Nanobody variants against the RNA-binding protein KhpA

An arginine on a helix of the bacterial RNA-binding protein KhpA marks this site, hydrogen-bonding to the backbone of the starting nanobody's CDR3 loop. Around it, the target presents further basic side chains and patches of methionine and isoleucine. All structures and binding outcomes here are computed predictions, not measurements.

Target sequence: MHEDQQFLETLVKALVDHPEVVKTNRTVDEMGVLLTLDVHAEDMGKIIGRSGNTAKAIRTLLRVVGMKHDARVNLKINEPEGGRVSRDMEASMEPNGNDVPNEPKSLDQAIDDLKI

Starting nanobody: QVQLVETGGGLVQPGGSLRLSCTASGFTISDYHMNWVRQAPGKGLEWLSSILGESDTTLYADSVKGRFTISRDNAKNTLYLQMNSLQPDDTAVYFCAKENYQDYEPPKMYWGQGTQVTVSS

The predicted pose of the binder on its target:
Amino acid sequence: MHEDQQFLETLVKALVDHPEVVKTNRTVDEMGVLLTLDVHAEDMGKIIGRSGNTAKAIRTLLRVVGMKHDARVNLKINEPEGGRVSRDMEASMEPNGNDVPNEPKSLDQAIDDLKI
Amino acid sequence: QVQLVETGGGLVQPGGSLRLSCTASGFTISDYHMNWVRQAPGKGLEWLSSILGESDTTLYADSVKGRFTISRDNAKNTLYLQMNSLQPDDTAVYFCAKENYQDYEPPKMYWGQGTQVTVSS
Repeated sequence: MHEDQQFLETLVKALVDHPEVVKTNRTVDEMGVLLTLDVHAEDMGKIIGRSGNTAKAIRTLLRVVGMKHDARVNLKINEPEGGRVSRDMEASMEPNGNDVPNEPKSLDQAIDDLKI
Repeated sequence: QVQLVETGGGLVQPGGSLRLSCTASGFTISDYHMNWVRQAPGKGLEWLSSILGESDTTLYADSVKGRFTISRDNAKNTLYLQMNSLQPDDTAVYFCAKENYQDYEPPKMYWGQGTQVTVSS
């Protein structure tokens, strides 16, 4: 198991109440390394944290671990069943998806900013 | 409004050098992780280099390490990519990208229009 994936599993298992269901997957392409994380639904709040601060910290640490190997490491935290999973069937979220470079995204980001 | 404008591309002979610039408006570049990414003809996107927000920490893909240097000028809100020892397979459209944080998903990248770099003898 690669060091970045091992680090993520170890860290997350230490933070959650249901470590036995923690699952990670690692993929690599030209845009870098993507780690995906599954946790028990009851533990999601622990992983995200208030205002996303725990998730931000985890991403920062993964970026540092990746720097040791000149790897751009990204994290996707999978949403648990019963939340917002129904849209995954039609709007699959690709890791490091091939965004069309000509597409401005300012409107979607502005909408996201306004909700807070 | 967030905007990224890449400049500095052009035609250069093998072994040559170019410096790309990316001028940002609508946000402060030192607050965000900034990246250079390229797309060669008929290929997908390739990440090249990052400079991390709130630090001077830089990362490089193996394909460009030692040849390319990312930097930024915070007073001009501009990101740079110094490219040395250019070879024909460096021919691509080069994009400047801003990372936007997301809780669940990988950071969303906002791209400029890109600048063409062509390396040919």

Numbering runs sequentially along each chain and follows no antibody scheme. Each variant is made from and compared with the current lead, initially the starting nanobody.

1. His33Asp, in CDR1, sharply reduces predicted binding. The histidine only grazes target Arg63, and with aspartate the binder has no reliable placement. An acid might seem a natural partner for that arginine, and the faint original contact does not explain the loss.

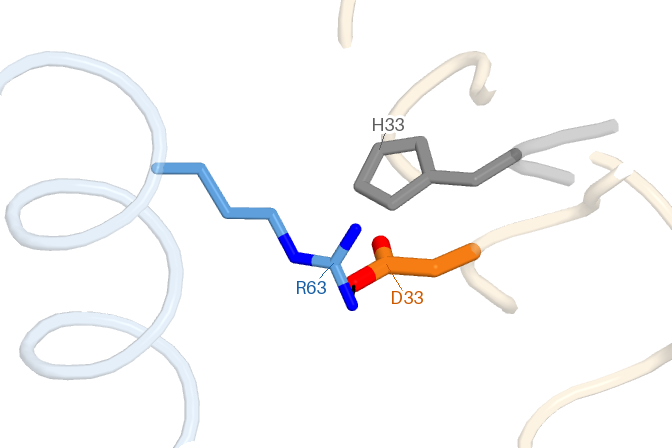
His33Asp beside target Arg63, with the old side chain in gray, the new one in orange and target residues in blue. Here and below, any dashes link polar atoms that lie close in one sampled model; a bond that most other predictions lack is treated as absent in the text.

2. His33Glu ranks far lower. Glutamate could reach farther toward target Arg63 than aspartate, yet the complex is again uncertain. The trouble may be the negative charge or the missing ring, rather than reach.

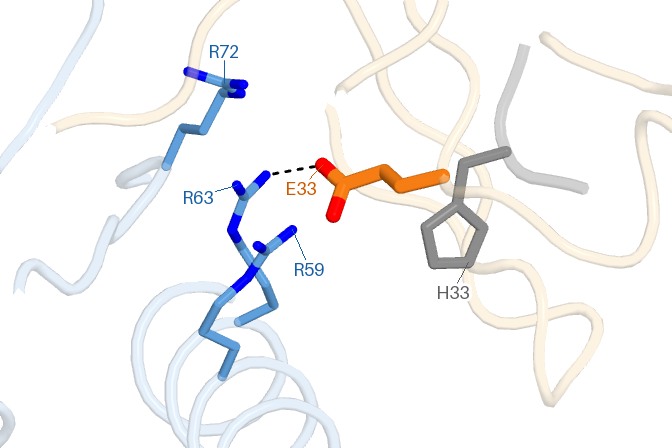
His33Glu with target Arg59, Arg63 and Arg72.

3. Leu52Val, in CDR2, leaves predicted binding about unchanged. Leucine rests against target Arg63, whereas the shorter valine only brushes Arg63 and Met67. The binder shifts and its His33 settles against Arg63, which may compensate. Leucine is retained.

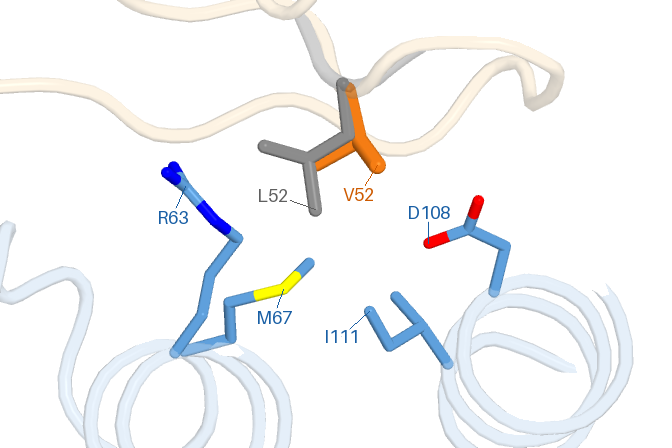
Leu52Val with target Arg63 and Met67, the old binder overlaid on the new pose.

4. With Tyr101Leu, in CDR3, computed binding goes down steeply. The tyrosine lies against target Lys56 and Arg59 and hydrogen-bonds to the Gly52 backbone. Leucine gives no dependable pose, suggesting that hydrophobicity alone cannot replace a flat ring along these long basic side chains.

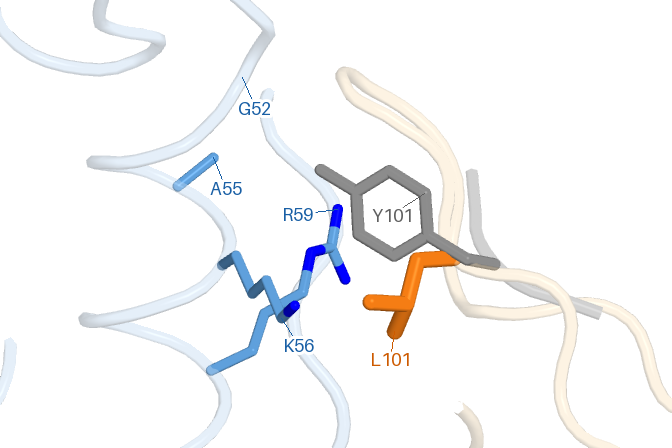
Tyr101Leu among target Gly52, Ala55, Lys56 and Arg59.

5. The predicted effect of Met109Tyr, in CDR3, is strongly negative. The methionine meets target Met31, as do the binder's framework residues Val37, Leu45 and Trp47. A rigid ring may crowd this hydrophobic cluster, although the variant's placement is too uncertain to show it.

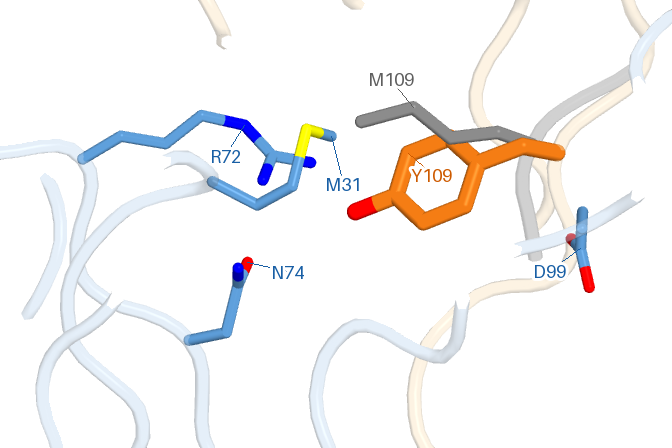
Met109Tyr with target Met31, Arg72 and Asn74.

6. Tyr104Asp, in CDR3, greatly reduces predicted binding. The tyrosine covers target Met44, Ile48, Ile77 and Glu79, while its backbone hydrogen-bonds to Arg59 and the Ile77 backbone. No convincing complex forms with aspartate, which is probably too small and too charged for this largely nonpolar patch.

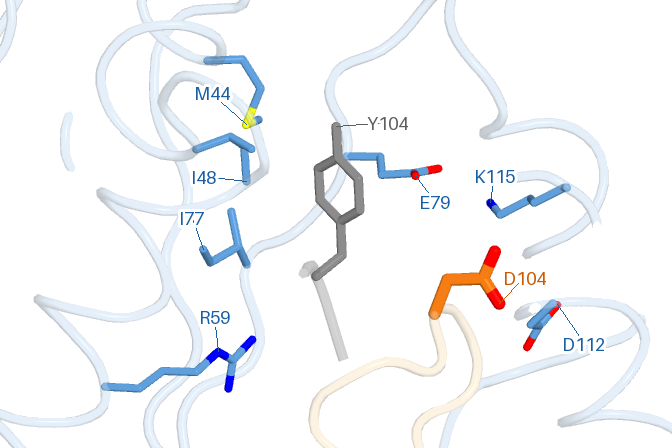
Tyr104Asp with target Met44, Ile48, Arg59, Ile77 and Glu79.

7. Leu52Tyr/Thr57Ser, in CDR2, ranks far higher and becomes the current lead. In a shifted pose, Tyr52 spans target Arg63 and Met67, where leucine engaged only Arg63, and Ser57 keeps the threonine's contact with Met67. An aromatic face suits both arginine and methionine, making it a plausible source of the gain, but neither change is tested alone.

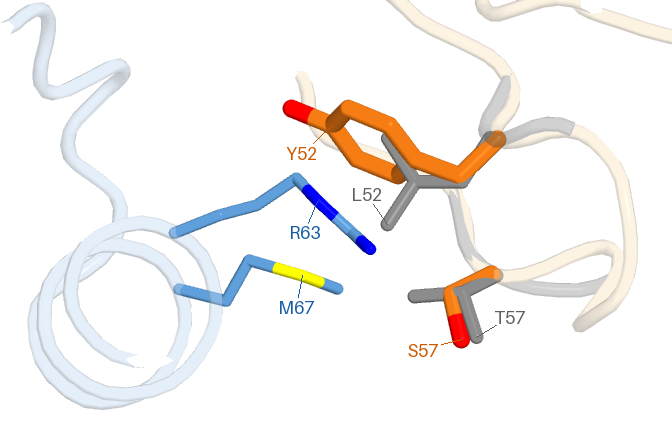
Leu52Tyr/Thr57Ser with target Arg63 and Met67, the old binder overlaid on the new pose.

8. Computed binding for Tyr101Lys/Tyr104Glu falls sharply. The rings that lay against target Lys56 and Arg59 and over the Ile48 patch are both removed, and the binder cannot be placed reliably. Lysine may repel its basic neighbours, and glutamate would be costly to bury.

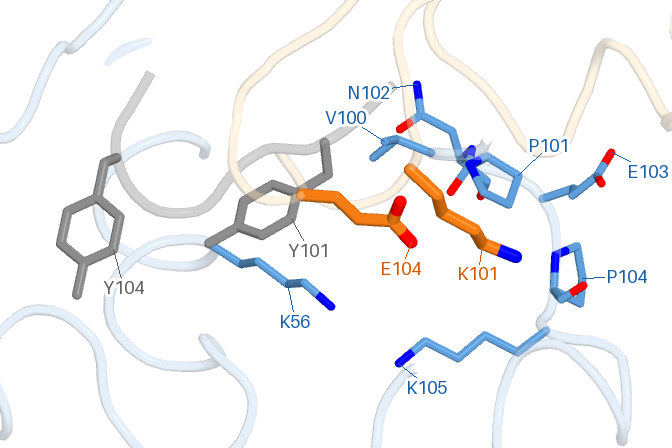
Tyr101Lys/Tyr104Glu with target Lys56 and the stretch from Val100 to Lys105.

9. Ser57Ile/Tyr110Phe has a large negative predicted effect. In the current lead, Ser57 touches target Met67, while Tyr110 in CDR3 has no consistent partner. The variant adds branched bulk at one position and removes a hydroxyl at the other, but without a trustworthy pose the cause stays open.

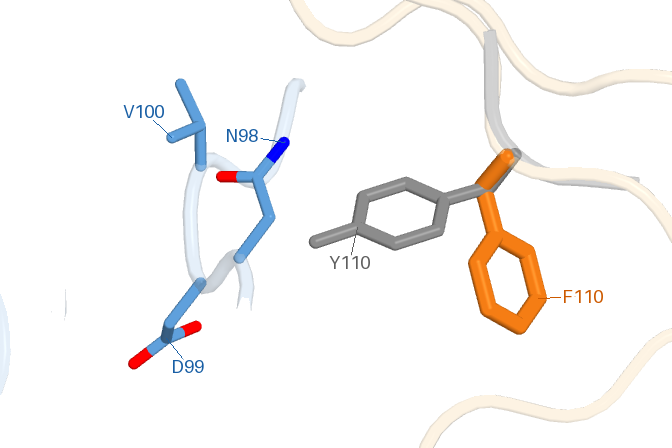
Tyr110Phe with target Asn98, Asp99 and Val100.

10. Asp31Tyr/Pro107Asp ranks much lower. Binder Asp31, in CDR1, has no stable contact, and Pro107, in CDR3, only skims target Arg59 and Asn74. The variant finds no well-defined position. Losing proline could loosen the loop, though the contacts do not account for the result.

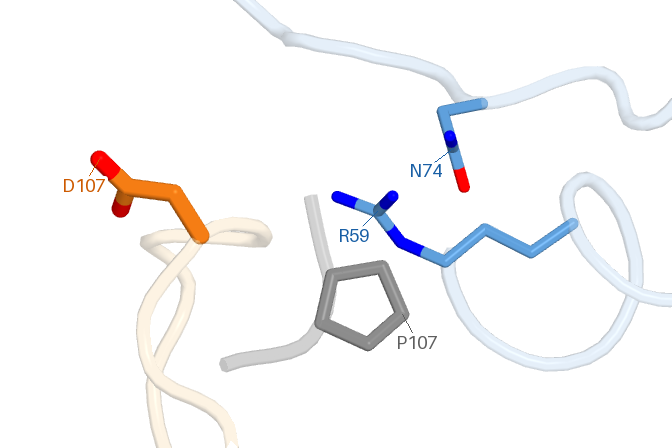
Pro107Asp with target Arg59 and Asn74.

11. Ser55Pro, in CDR2, lowers computed binding by a wide margin. The serine's light touch on target Arg63 disappears and the binder moves. Its His33 gains a hydrogen bond to Arg63, but Tyr52 loses its packing there, as does Lys65 against target Asp70. Proline's restricted backbone may distort the loop that presents Tyr52.

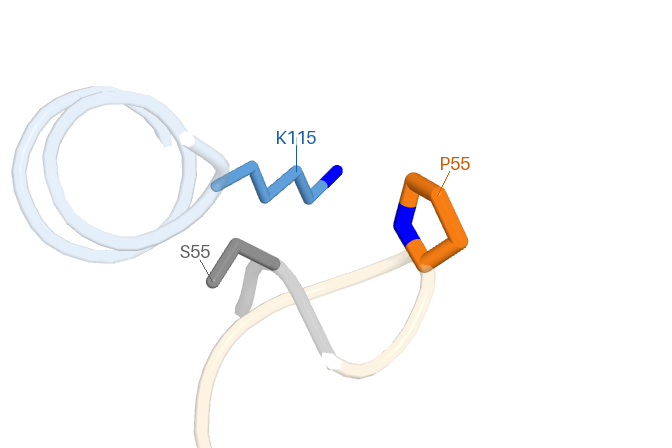
Ser55Pro with target Lys115, the old binder overlaid on the new pose.

12. For Tyr101Asn, predicted binding is greatly reduced. Asparagine keeps none of the tyrosine's contacts with target Gly52, Lys56 and Arg59. As the pose shifts, binder Pro107 moves against Arg59, but Gln102 loses its backbone hydrogen bond to that arginine and Asp103 leaves target Ile48. The ring seems to help seat the surrounding loop.

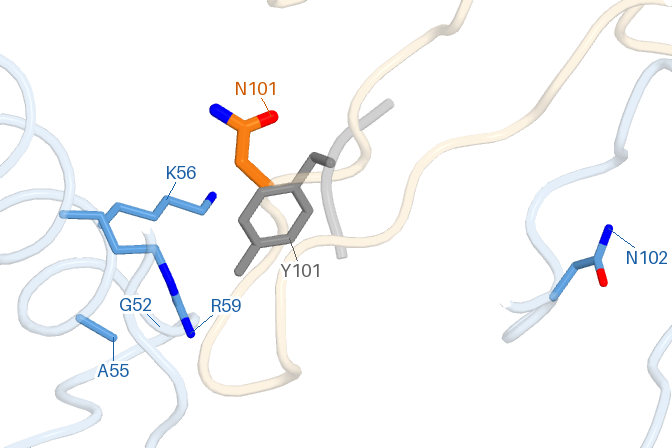
Tyr101Asn with target Gly52, Lys56, Arg59 and Asn102.

13. Leu59Ile/Tyr101Asn ranks lower. In CDR2, isoleucine keeps the leucine's contacts with target Met67, Asp70 and Arg72, while Asn101 merely grazes target Lys56. The shifted binder loses some packing at target Ile48 and Lys76, but gains hydrogen bonds from its Tyr60 backbone to Asp70 and from Tyr104 to target Glu79. The drop is smaller than with Tyr101Asn alone, so Ile59 may partly offset it.

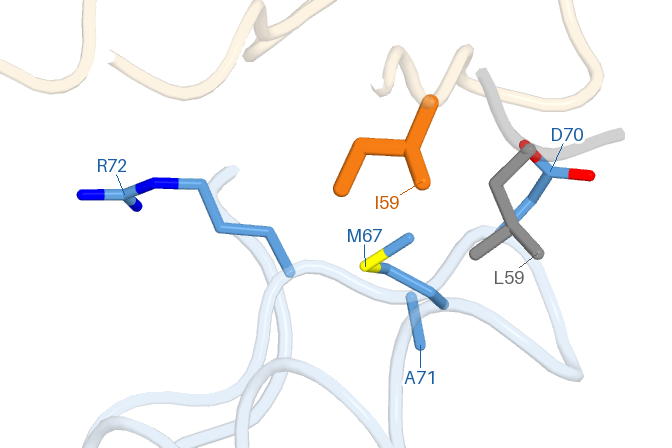
Leu59Ile with target Met67, Asp70, Ala71 and Arg72.

14. Tyr101His/Lys108Gln takes computed binding far down. Histidine makes only glancing contact with target Lys56, and binder Glu105 loses its packing against target Lys76. Position 108 in CDR3 has no regular partner before or after, so the smaller ring at 101 is the likelier cause, though it is not isolated.

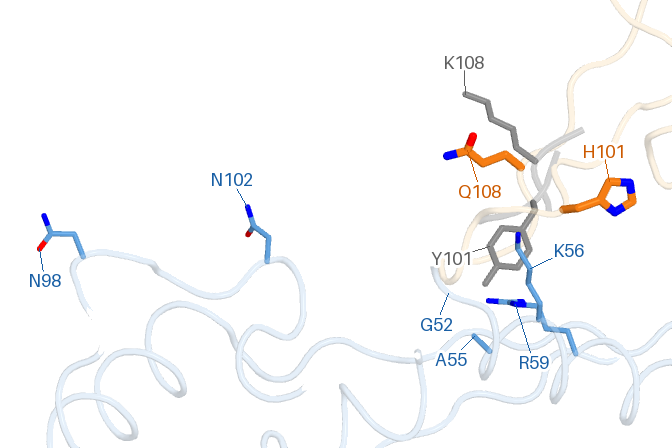
Tyr101His/Lys108Gln with target Gly52, Lys56, Arg59 and Asn98.

15. The predicted effect of Tyr32Val, in CDR1, is roughly neutral. The tyrosine lightly touches target Pro101, Asn102 and Glu103, and valine makes no lasting contact. Binder Ser57 also slips off target Met67, so these contacts appear dispensable. The change is not carried forward.

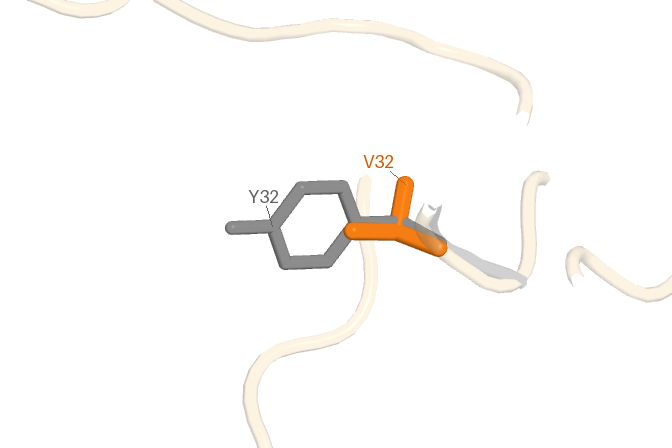
Tyr32Val, the old binder overlaid on the new pose.

16. Asp56Gly/Met109Leu improves predicted binding, and both changes enter the current lead. Position 56 in CDR2 has no steady partner either way. Leu109 only brushes target Met31 and Arg72, where methionine sat against Met31, and binder Ser57 leaves target Met67. These contacts do not explain the gain; glycine may ease a turn, or leucine may fit the binder's own surface better.

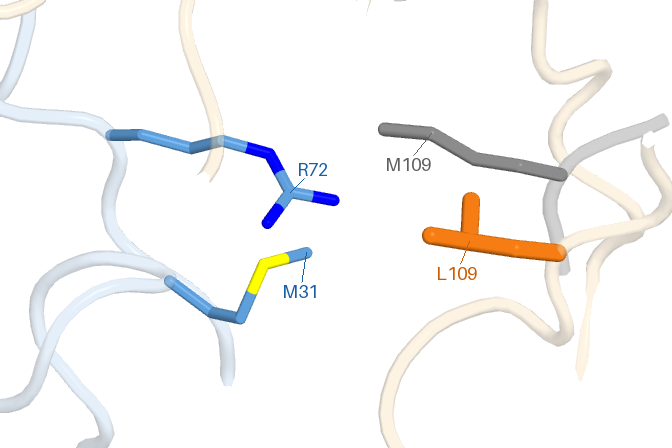
Met109Leu with target Met31 and Arg72.

17. With Asp103Leu, in CDR3, computed binding goes up, making this the current lead. Both residues lie against target Ile48 and hydrogen-bond through their backbone to Arg59, but leucine is probably the better match for a nonpolar neighbour. In the adjusted pose, binder His33 gains a hydrogen bond to target Arg63. The gain comes despite lost hydrogen bonds from binder Tyr101 to target Gly52 and from binder Gln102 to Arg59. Target Asp70 also loses packing with binder Lys65 and comes close to the like-charged binder Asp62.

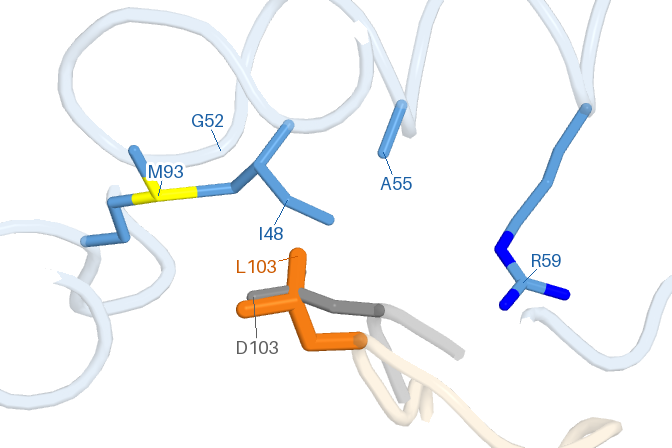
Asp103Leu with target Ile48, Gly52, Ala55, Arg59 and Met93.

18. Tyr101Asp reduces predicted binding. Tyrosine lies along target Lys56, Arg59 and Pro95, whereas aspartate, in a shifted pose, meets target Asn102 instead. A complementary charge apparently cannot stand in for the ring's broad contact.

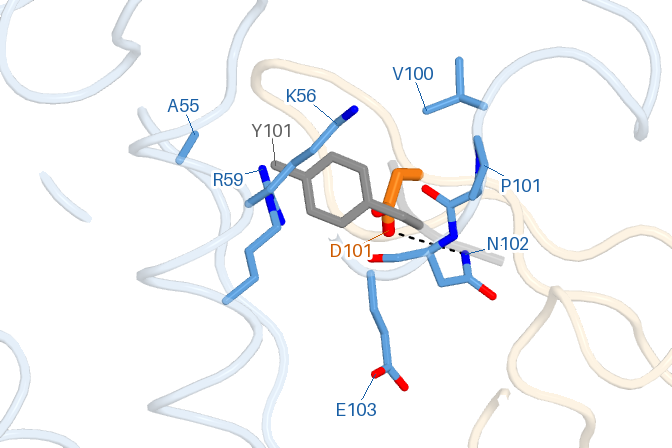
Tyr101Asp with target Lys56, Arg59 and Asn102.

The best design overall is variant 17, which carries Leu52Tyr/Asp56Gly/Thr57Ser/Asp103Leu/Met109Leu. It ranks far higher than the start, and its interface is predicted with confidence.

Final sequence: QVQLVETGGGLVQPGGSLRLSCTASGFTISDYHMNWVRQAPGKGLEWLSSIYGESGSTLYADSVKGRFTISRDNAKNTLYLQMNSLQPDDTAVYFCAKENYQLYEPPKLYWGQGTQVTVSS

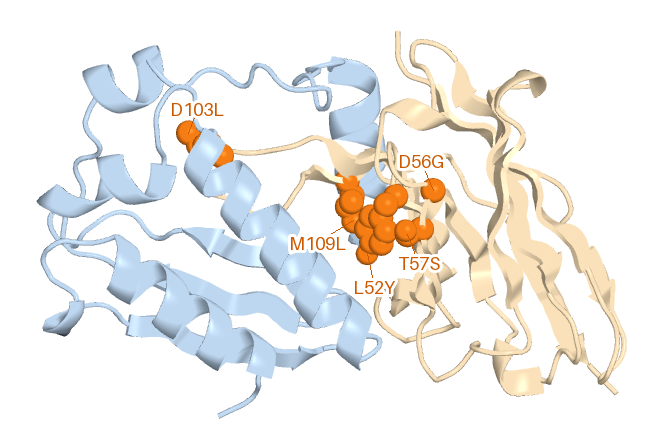
The whole final complex, with the target in pale blue, the binder in pale orange and side chains that differ from the start as orange spheres.

Against KhpA, the predictions favor aromatic and nonpolar side chains, even beside basic residues. In CDR3 they favor Tyr101 along target Lys56 and Arg59, Leu103 against Ile48, and Tyr104 over Met44, Ile48 and Ile77, with the loop's backbone hydrogen-bonded to Arg59 and Ile77. Around target Arg63 and Met67, they favor binder His33 and the Tyr52/Ser57 pair. Binder Gly56 and Leu109 are likewise supported only as a pair.

The binder's Val37 and Trp47 cover target Met31, and its Lys65, Glu99 and Glu105 form salt bridges with target Asp70, Arg72 and Lys76 respectively, although no variant tests these positions. The predictions argue against acids at binder positions 33 and 104, proline at 55, tyrosine at 109, and every replacement tried for Tyr101.